Fitting a helical minibinder to a Bradyrhizobium helix-turn-helix protein

The site on this Bradyrhizobium helix-turn-helix protein mixes exposed leucines with basic side chains and loop backbone. A partner must cover the nonpolar surface without burying the neighbouring polar groups unpaired. All structures and outcomes here come from a structure prediction model, and real binding may differ.

Target: MRPRKPAYTLRLLARNVRERRLRKSWTQYDLADETGLRQALVSQVEAEKANPTLRSLHRIASALGVQVAELLLPQGTVLARGTKPAARGGGKKSTKKAGSPAKSRPR

Starting binder: DIDEFLKFVKSLFYELKDFMKNYPGYDDYVKKFFSMMEEVKKAEGEERIKKIKKLLEFLDEVLKEIEKQNQ

Computed backbone of the complex, before any changes:
């Protein structure tokens, strides 16, 4: 039996996902398509009714261009990164995330 | 509420644990996860946020390894 995830964090997740999705002018179907998740799961996440897996969270965060931590913490907790430049609004970040892999930092 | 957040994260790790219990290094993954959980509990403020990001990055790396092995 999967333990139920805490309601407080599910609420933060729902709010963060919805707000970031809407900033991209995406429907829940658009987010589902970008993530490869079922639309029903996306809807349940935003309704605070899902029990999401890490894979689902990672896919959602990647599609929205944020870190998983930004989805699970109060808004503004992880904002010291300038995470709000002009959002591209392209909706699709090409079929592949060609961004530099976070390989060994040259430090 | 940090305790509820950590319960959420632990639930995420348990789901991964089930998929990797037969993997080499399984015990090391488990030990590292719980060590990082403790670091988050002890930290406060911005240090706690940084440790939370590291913890979630660790889970993401574990997930990617599972996906690689199970393609």
């Amino acid at each position: 039996m999967r333990p139920r995830k805490p309601a407080y964090t599910l609420r933060l997740l729902a709010r963060n996902v919805r707000e970031r999705r809407l900033r991209k002018s995406w429907t829940q179907y658009d987010l589902a398509d970008e993530t490869g998740l079922r639309q029903a799961l996306v809807s349940q996440v935003e309704a605070e009714k899902a029990n999401p897996t890490l894979r689902s969270l990672h896919r959602i965060a990647s599609a929205l261009g944020v870190q998983v931590a930004e989805l699970l913490l109060p808004q503004g907790t992880v904002l010291a990164r300038g995470t709000k430049p002009a959002a591209r609004g392209g909706g699709k970040k090409s079929t592949k995330k060609a961004g530099s892999p976070a390989k060994s930092r040259p430090r | 509420d940090i305790d509820e957040f950590l319960k959420f994260v632990k639930s995420l790790f348990y789901e991964l644990k089930d998929f990797m219990k037969n993997y080499p290094g399984y015990d090391d993954y488990v030990k590292k996860f719980f060590s990082m959980m403790e670091e988050v509990k002890k930290a406060e403020g911005e240090e706690r946020i940084k440790k939370i990001k590291k913890l979630l990055e660790f889970l993401d790396e574990v997930l990617k390894e599972i996906e690689k092995q199970n393609q």

The 71-residue binder presents helices 1 and 3 to the site. Each variant is compared with the parent, the best design so far, and substitutions are always in the binder.

1. F5N/K53P changes a helix 1 phenylalanine resting on target L72 and L73, and a helix 3 lysine that grazes target Q67, A69, V78 and R81. Predicted affinity is far lower, and the starting design remains the parent. No reliable pose emerges. Asparagine gives up nonpolar surface and proline tends to break helices, so either could be responsible.

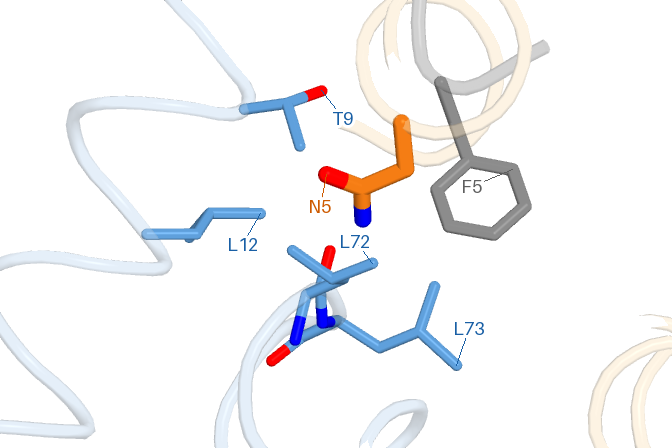
F5N, laid onto the parent's pose near target L72 and L73, with the old side chain gray, the new orange and the target blue. Here and below, any dashes link polar atoms that lie close in one sampled model; the text goes by what most predictions agree on, which may be fewer bonds.

2. E15D/K64I alters a glutamate that forms a salt bridge with target K5 and a lysine with no steady contact. The pair is predicted to diminish binding and is dropped. The placement becomes uncertain; aspartate keeps the charge but may lack the reach.

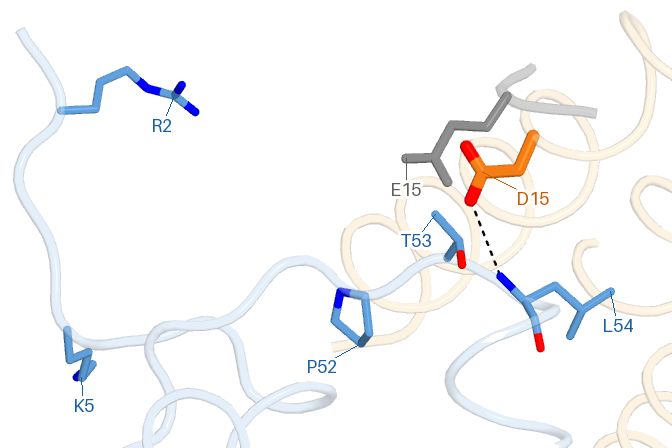
E15D with target K5, T53 and L54.

3. S11D/L12M/L16F/L56M replaces a serine hydrogen-bonded to target K5 and three leucines: L12 lies against target K5, L54 and L57, L16 brushes target L54, and L56 meets target V68 and A69. Predicted affinity is lower, so the parent stands. The new nonpolar residues all find target leucines, but positions 8, 11 and 12 lose target K5. A looser hold on that end of the target may outweigh the new packing.

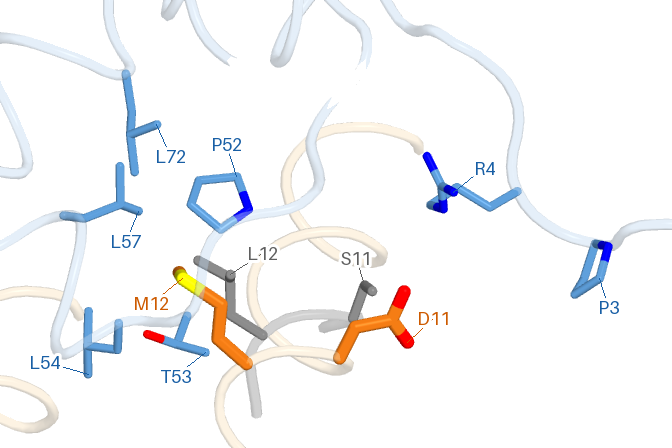
L12M and S11D with target R4, L54 and L57.

4. E4M/E15F/L59M involves E4, which packs against target P6 and Y8, the E15 salt bridge to target K5, and L59, at the edge of target L54. The variant is predicted to diminish binding sharply and is discarded. It has no dependable pose, perhaps because both acids give way to nonpolar groups near a basic stretch of the target.

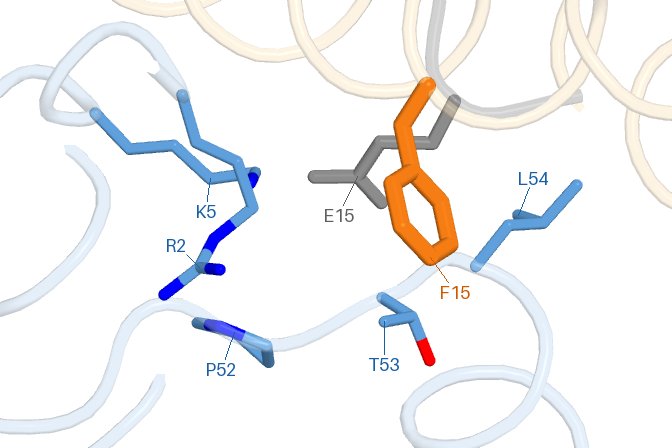
E15F, laid onto the parent's pose near target K5, T53 and L54.

5. In D1G/L12H/L56V, the outgoing aspartate touches target Y8, L12 contacts target K5, L54 and L57, and L56 contacts target V68 and A69. Predicted affinity is much lower, and nothing is kept. The model cannot settle on a pose. Histidine brings polarity to a leucine patch, while valine shortens a packing side chain and suits helices less well.

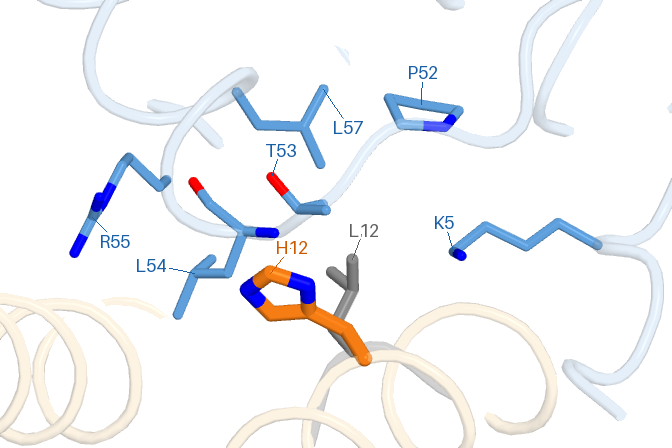
L12H, laid onto the parent's pose near target K5, L54 and L57.

6. E15F/L63F puts rings in place of the partner of target K5 and a leucine lying on target L54 and R55. A large drop in affinity is predicted, leaving the parent in place. No pose is trustworthy. E15F is shared with variant 4, which casts suspicion on it without isolating it.

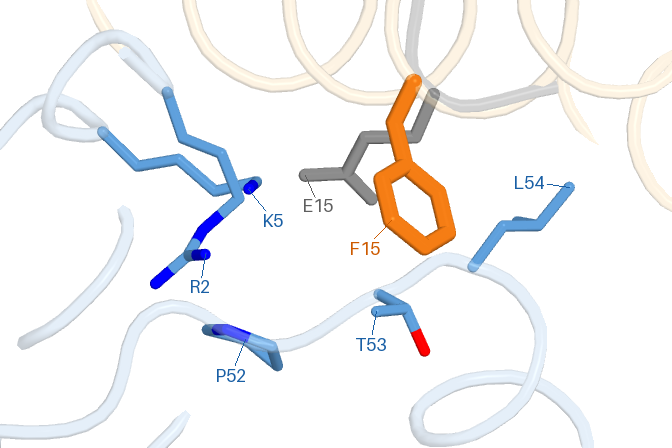
E15F, laid onto the parent's pose beside target K5, P52 and T53.

7. S11R/L63Y changes the serine bonded to target K5 and the leucine on target L54 and R55. This pair is predicted to boost binding and becomes the parent. Y63 adds target H58 to the leucine's contacts, while R11 only skims target N51. The pose shifts: binder E15 now hydrogen-bonds to the backbone of target L54, and binder F5 moves from target L73 to T9. The gain may lie in this reseating as much as in either side chain.

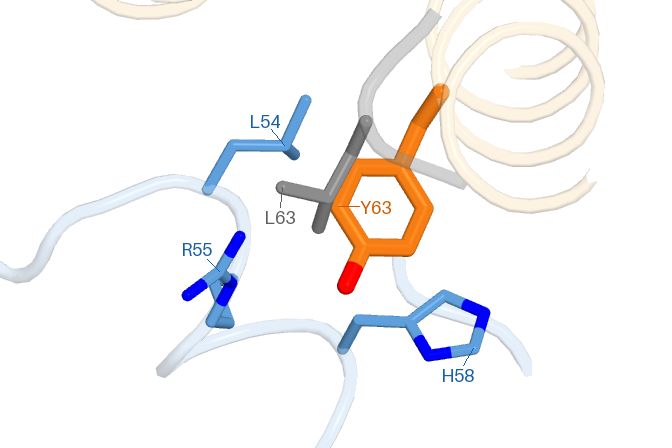
L63Y with target L54, R55 and H58.

8. I2S/L12F/E15Q replaces a noncontacting isoleucine, the leucine on target L54 and L57, and the glutamate on target T53 and the L54 backbone. Predicted affinity is lower, and the variant is set aside. Q15 keeps the hydrogen bond and F12 adds target T53, but binder L59 loses target L54. The ring may crowd the patch, or the neutral amide may make a weaker bond.

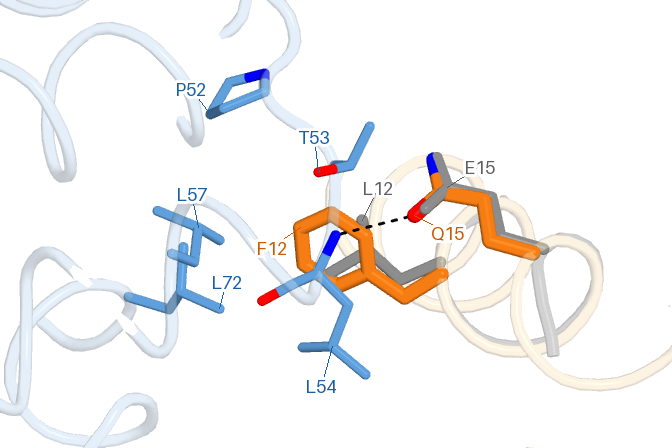
L12F and E15Q with target T53, L54 and L57.

9. E4Y/E15Y exchanges two glutamates. E4 lies along target A7 and Y8 and hydrogen-bonds to the backbone and side chain of target T9, while E15 bonds to the target L54 backbone. The exchange is predicted to diminish binding greatly and is rejected. No reliable pose remains, plausibly because a bulky phenol cannot accept hydrogen bonds where a carboxylate does.

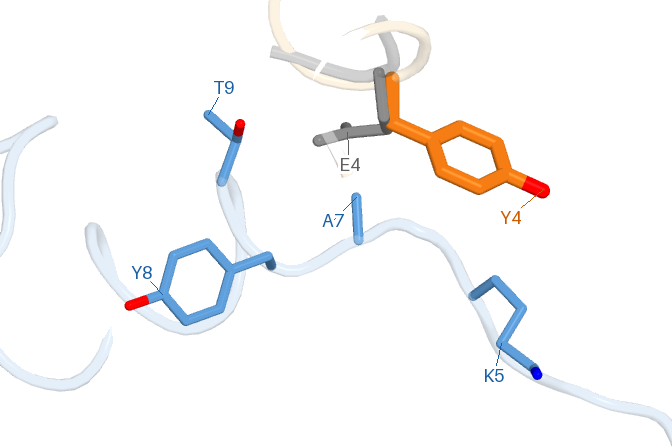
E4Y with target A7, Y8 and T9.

10. E4R/F8P/R11N/L12Y reworks helix 1, where E4 bonds to target T9, F8 sits among target T9, L10, L57 and L72, R11 skims target N51, and L12 covers target L54 and L57. Predicted affinity is far lower, and the parent is retained. In a shifted pose, R4 has no steady partner, P8 and N11 meet target Y8, and Y12 reaches target V68 and L72. Binder E15 loses its backbone bond. Proline probably distorts the helix as well as removing a well-enclosed ring.

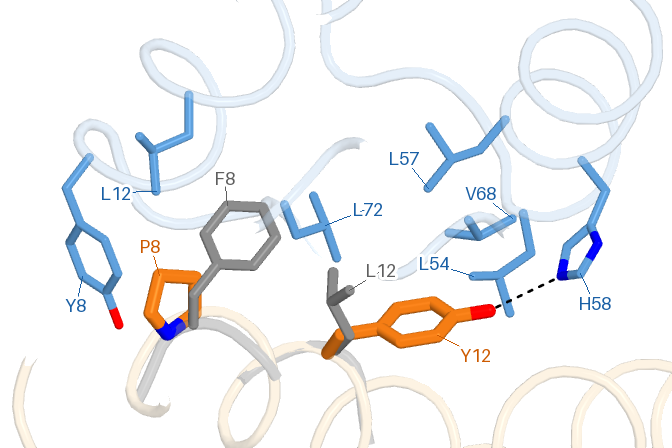
F8P and L12Y, with the parent laid onto the new pose, near target Y8, L54, V68 and L72.

11. F5Y/L56Q/Y63M alters the ring on target T9, the leucine on target A69, L72 and L73, and the tyrosine on target L54, R55 and H58. The set is predicted to diminish binding severely and goes no further. The pose is unresolved; an amide in the nonpolar surroundings of position 56 is one likely cost.

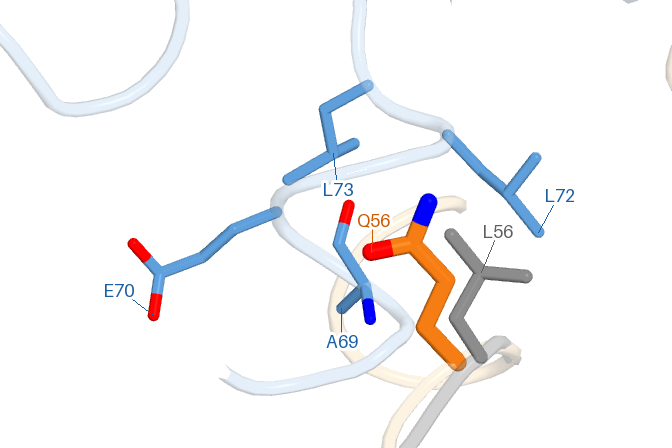
L56Q, laid onto the parent's pose near target A69, L72 and L73.

12. D1E/I2V/F5N changes the aspartate on target Y8, a noncontacting isoleucine and the phenylalanine on target T9. Predicted affinity is lower, so the parent stays. E1 has no steady contact, whereas N5 touches target Y8 and hydrogen-bonds to target T9. Those polar contacts may not repay the loss of the ring.

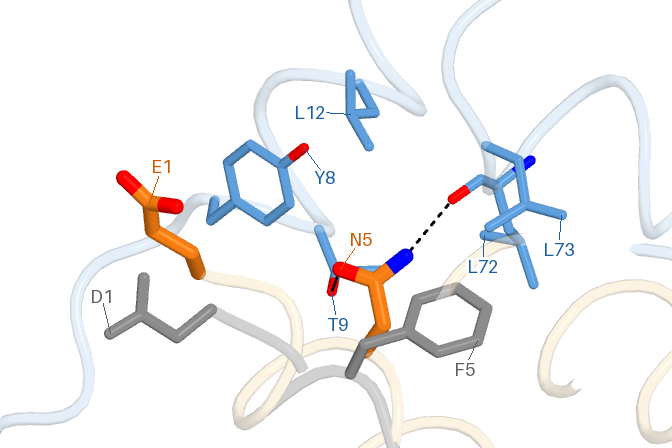
F5N and D1E with target Y8, T9 and L73.

13. F5Y/F8W enlarges the ring on target T9 and the ring among target T9, L10, L57 and L72. It is predicted to diminish binding and is not kept. Y5 gains target L72, P74 and L79 and bonds to the L72 backbone, but W8 trades target L10 and L57 for L13. The indole may fit poorly where phenylalanine sits, a cost that contacts elsewhere do not seem to offset.

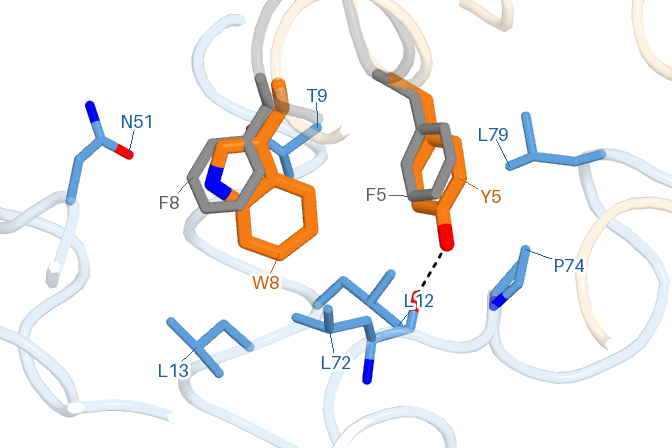
F8W and F5Y with target T9, L13, L72 and P74.

14. E4L/L59W/Y63V replaces the glutamate bonded to target T9, a leucine on target L54, and the tyrosine on target L54, R55 and H58. Predicted affinity is much lower, and the variant is abandoned. No pose is secure. Leucine cannot make the glutamate's hydrogen bonds, and the other changes may spoil the fit around target L54.

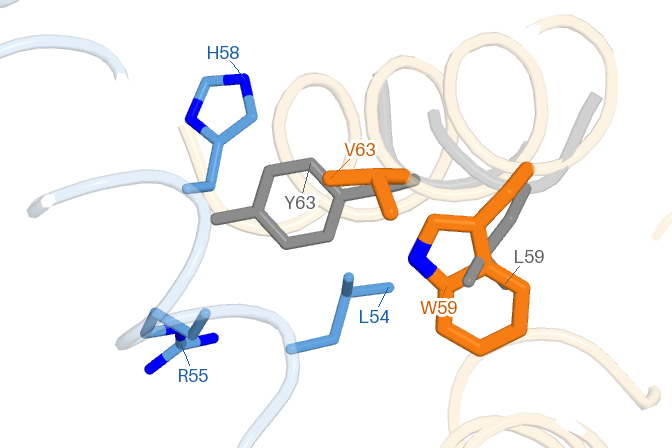
Y63V and L59W, laid onto the parent's pose near target L54, R55 and H58.

15. D1S/E4D/I52A trims residues that contact target Y8, target A7 to T9, and target L73, respectively. Predicted affinity is higher, making this the new parent. D4 bonds to the backbones of target Y8 and T9 and to the T9 side chain, while S1 and A52 make only glancing contact. Binder F5 regains target L73. Aspartate may cap the start of the target helix more neatly, and alanine may leave room for F5.

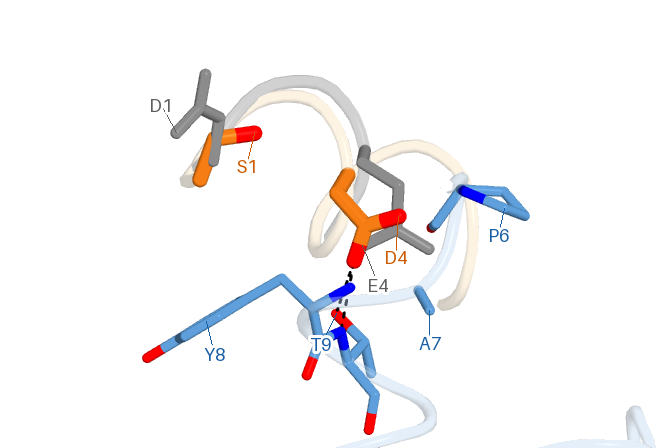
E4D and D1S with target A7, Y8 and T9.

16. F5I/D60E/Y63L changes the ring on target L73, an aspartate hydrogen-bonded to target H58, and the tyrosine on target L54, R55 and H58. The combination is predicted to diminish binding, and the parent holds. I5 touches target Y8 and L73, E60 adds a bond to the target V68 backbone, and L63 loses target R55. Binder D4 gives up its side-chain bonds to target T9, suggesting that the branched isoleucine unsettles its neighbour.

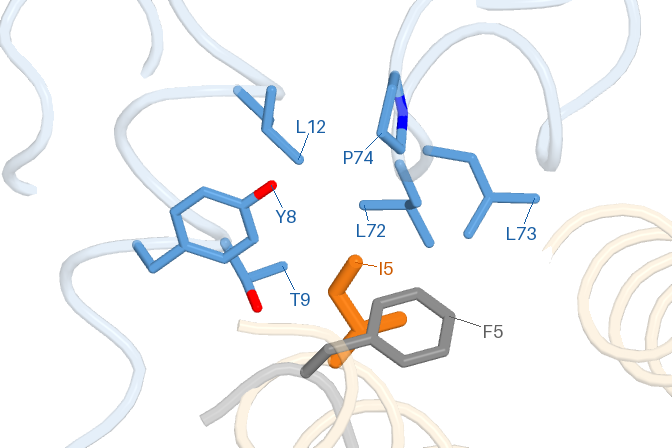
F5I with target Y8, T9 and L73.

17. F19E/E57I/D60E takes in a phenylalanine with no steady contact, a glutamate barely reaching target Q67, and the aspartate on target H58. It is predicted to boost binding, and all three substitutions carry forward. E19 forms a salt bridge with target R55, I57 rests on target Q67, and E60 bonds to both target H58 and the V68 backbone. Charge pairing and longer reach could each contribute.

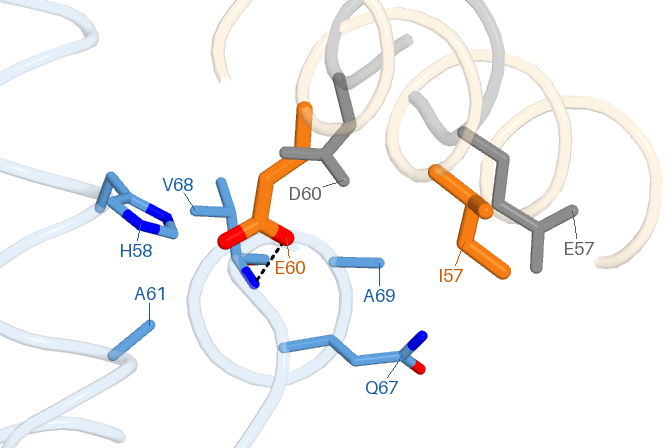
D60E and E57I with target H58, Q67 and V68.

18. I2L/I49L/K53A/Y63L replaces a noncontacting isoleucine, another that grazes target L73, a lysine on target L73, and the tyrosine on target L54, R55 and H58. Predicted affinity is higher, and this becomes the parent. L2 stays clear, L49 meets target P74, A53 lightly touches the loop beyond it, and L63 keeps the tyrosine's partners. The contacts do not single out a cause. With D60E and Y63L both accepted, F5I looks the likeliest liability in variant 16.

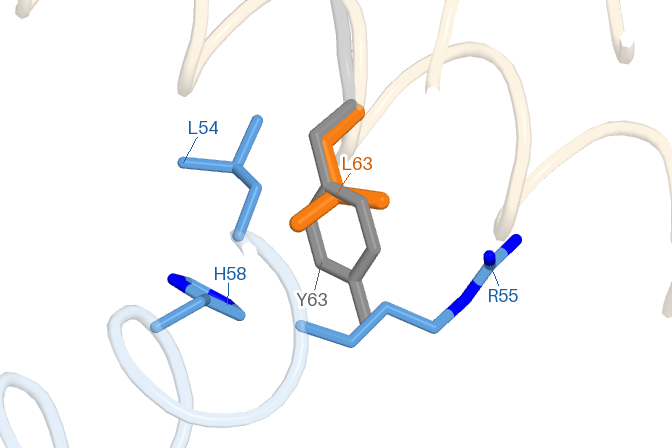
Y63L with target L54, R55 and H58.

19. K7N/D18Q changes two helix 1 residues without steady target contacts. Predicted affinity is essentially unchanged, and the parent is kept. Neither amide engages the target, consistent with exposed positions.

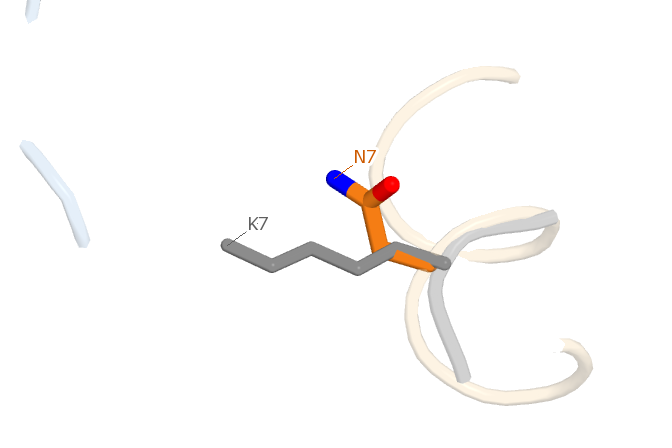
K7N, with no target residue close enough to draw.

The best design is variant 18, which also inherits from variants 7, 15 and 17. Its interface is modelled with confidence, and its predicted affinity is far higher than that of the starting binder.

Final binder: SLDDFLKFVKRLFYELKDEMKNYPGYDDYVKKFFSMMEEVKKAEGEERLKKAAKLLIFLEEVLKEIEKQNQ

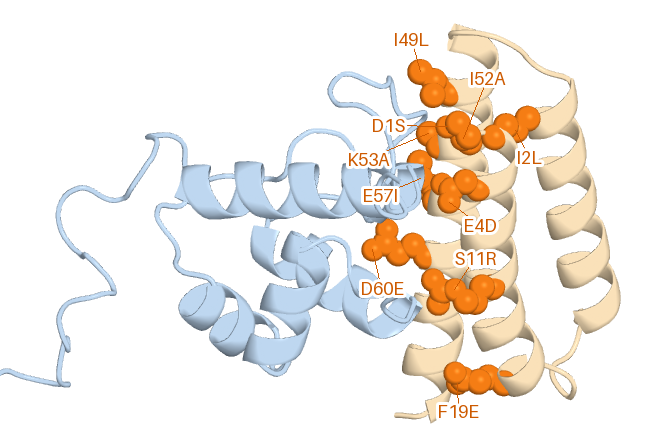
The final complex, with the target pale blue, the binder pale orange and side chains that differ from the start as orange spheres.

For this target, the predictions favor a nonpolar centre edged by acids, although every variant combines substitutions and single preferences are inferred. At the centre, binder F8 fits among target L10, L57 and L72, binder L12 covers target L54 and L57, and binder F5 and L56 meet target L73. Binder position 63 accommodates leucine or tyrosine against target L54, R55 and H58. Alanine suffices at binder positions 52 and 53, with L49 reaching target P74.

At the edge, the predictions favor carboxylates of matched length: aspartate at binder position 4 for target T9, glutamate at 15 for the target L54 backbone, and glutamate at 60 for target H58 and the V68 backbone. Binder E19 and E67 pair with target R55. The predictions disfavor nonpolar or aromatic residues at binder positions 4 and 15, replacement of F5, larger rings at 8 and 12, polar groups at 12 and 56, and proline within the contacting helices.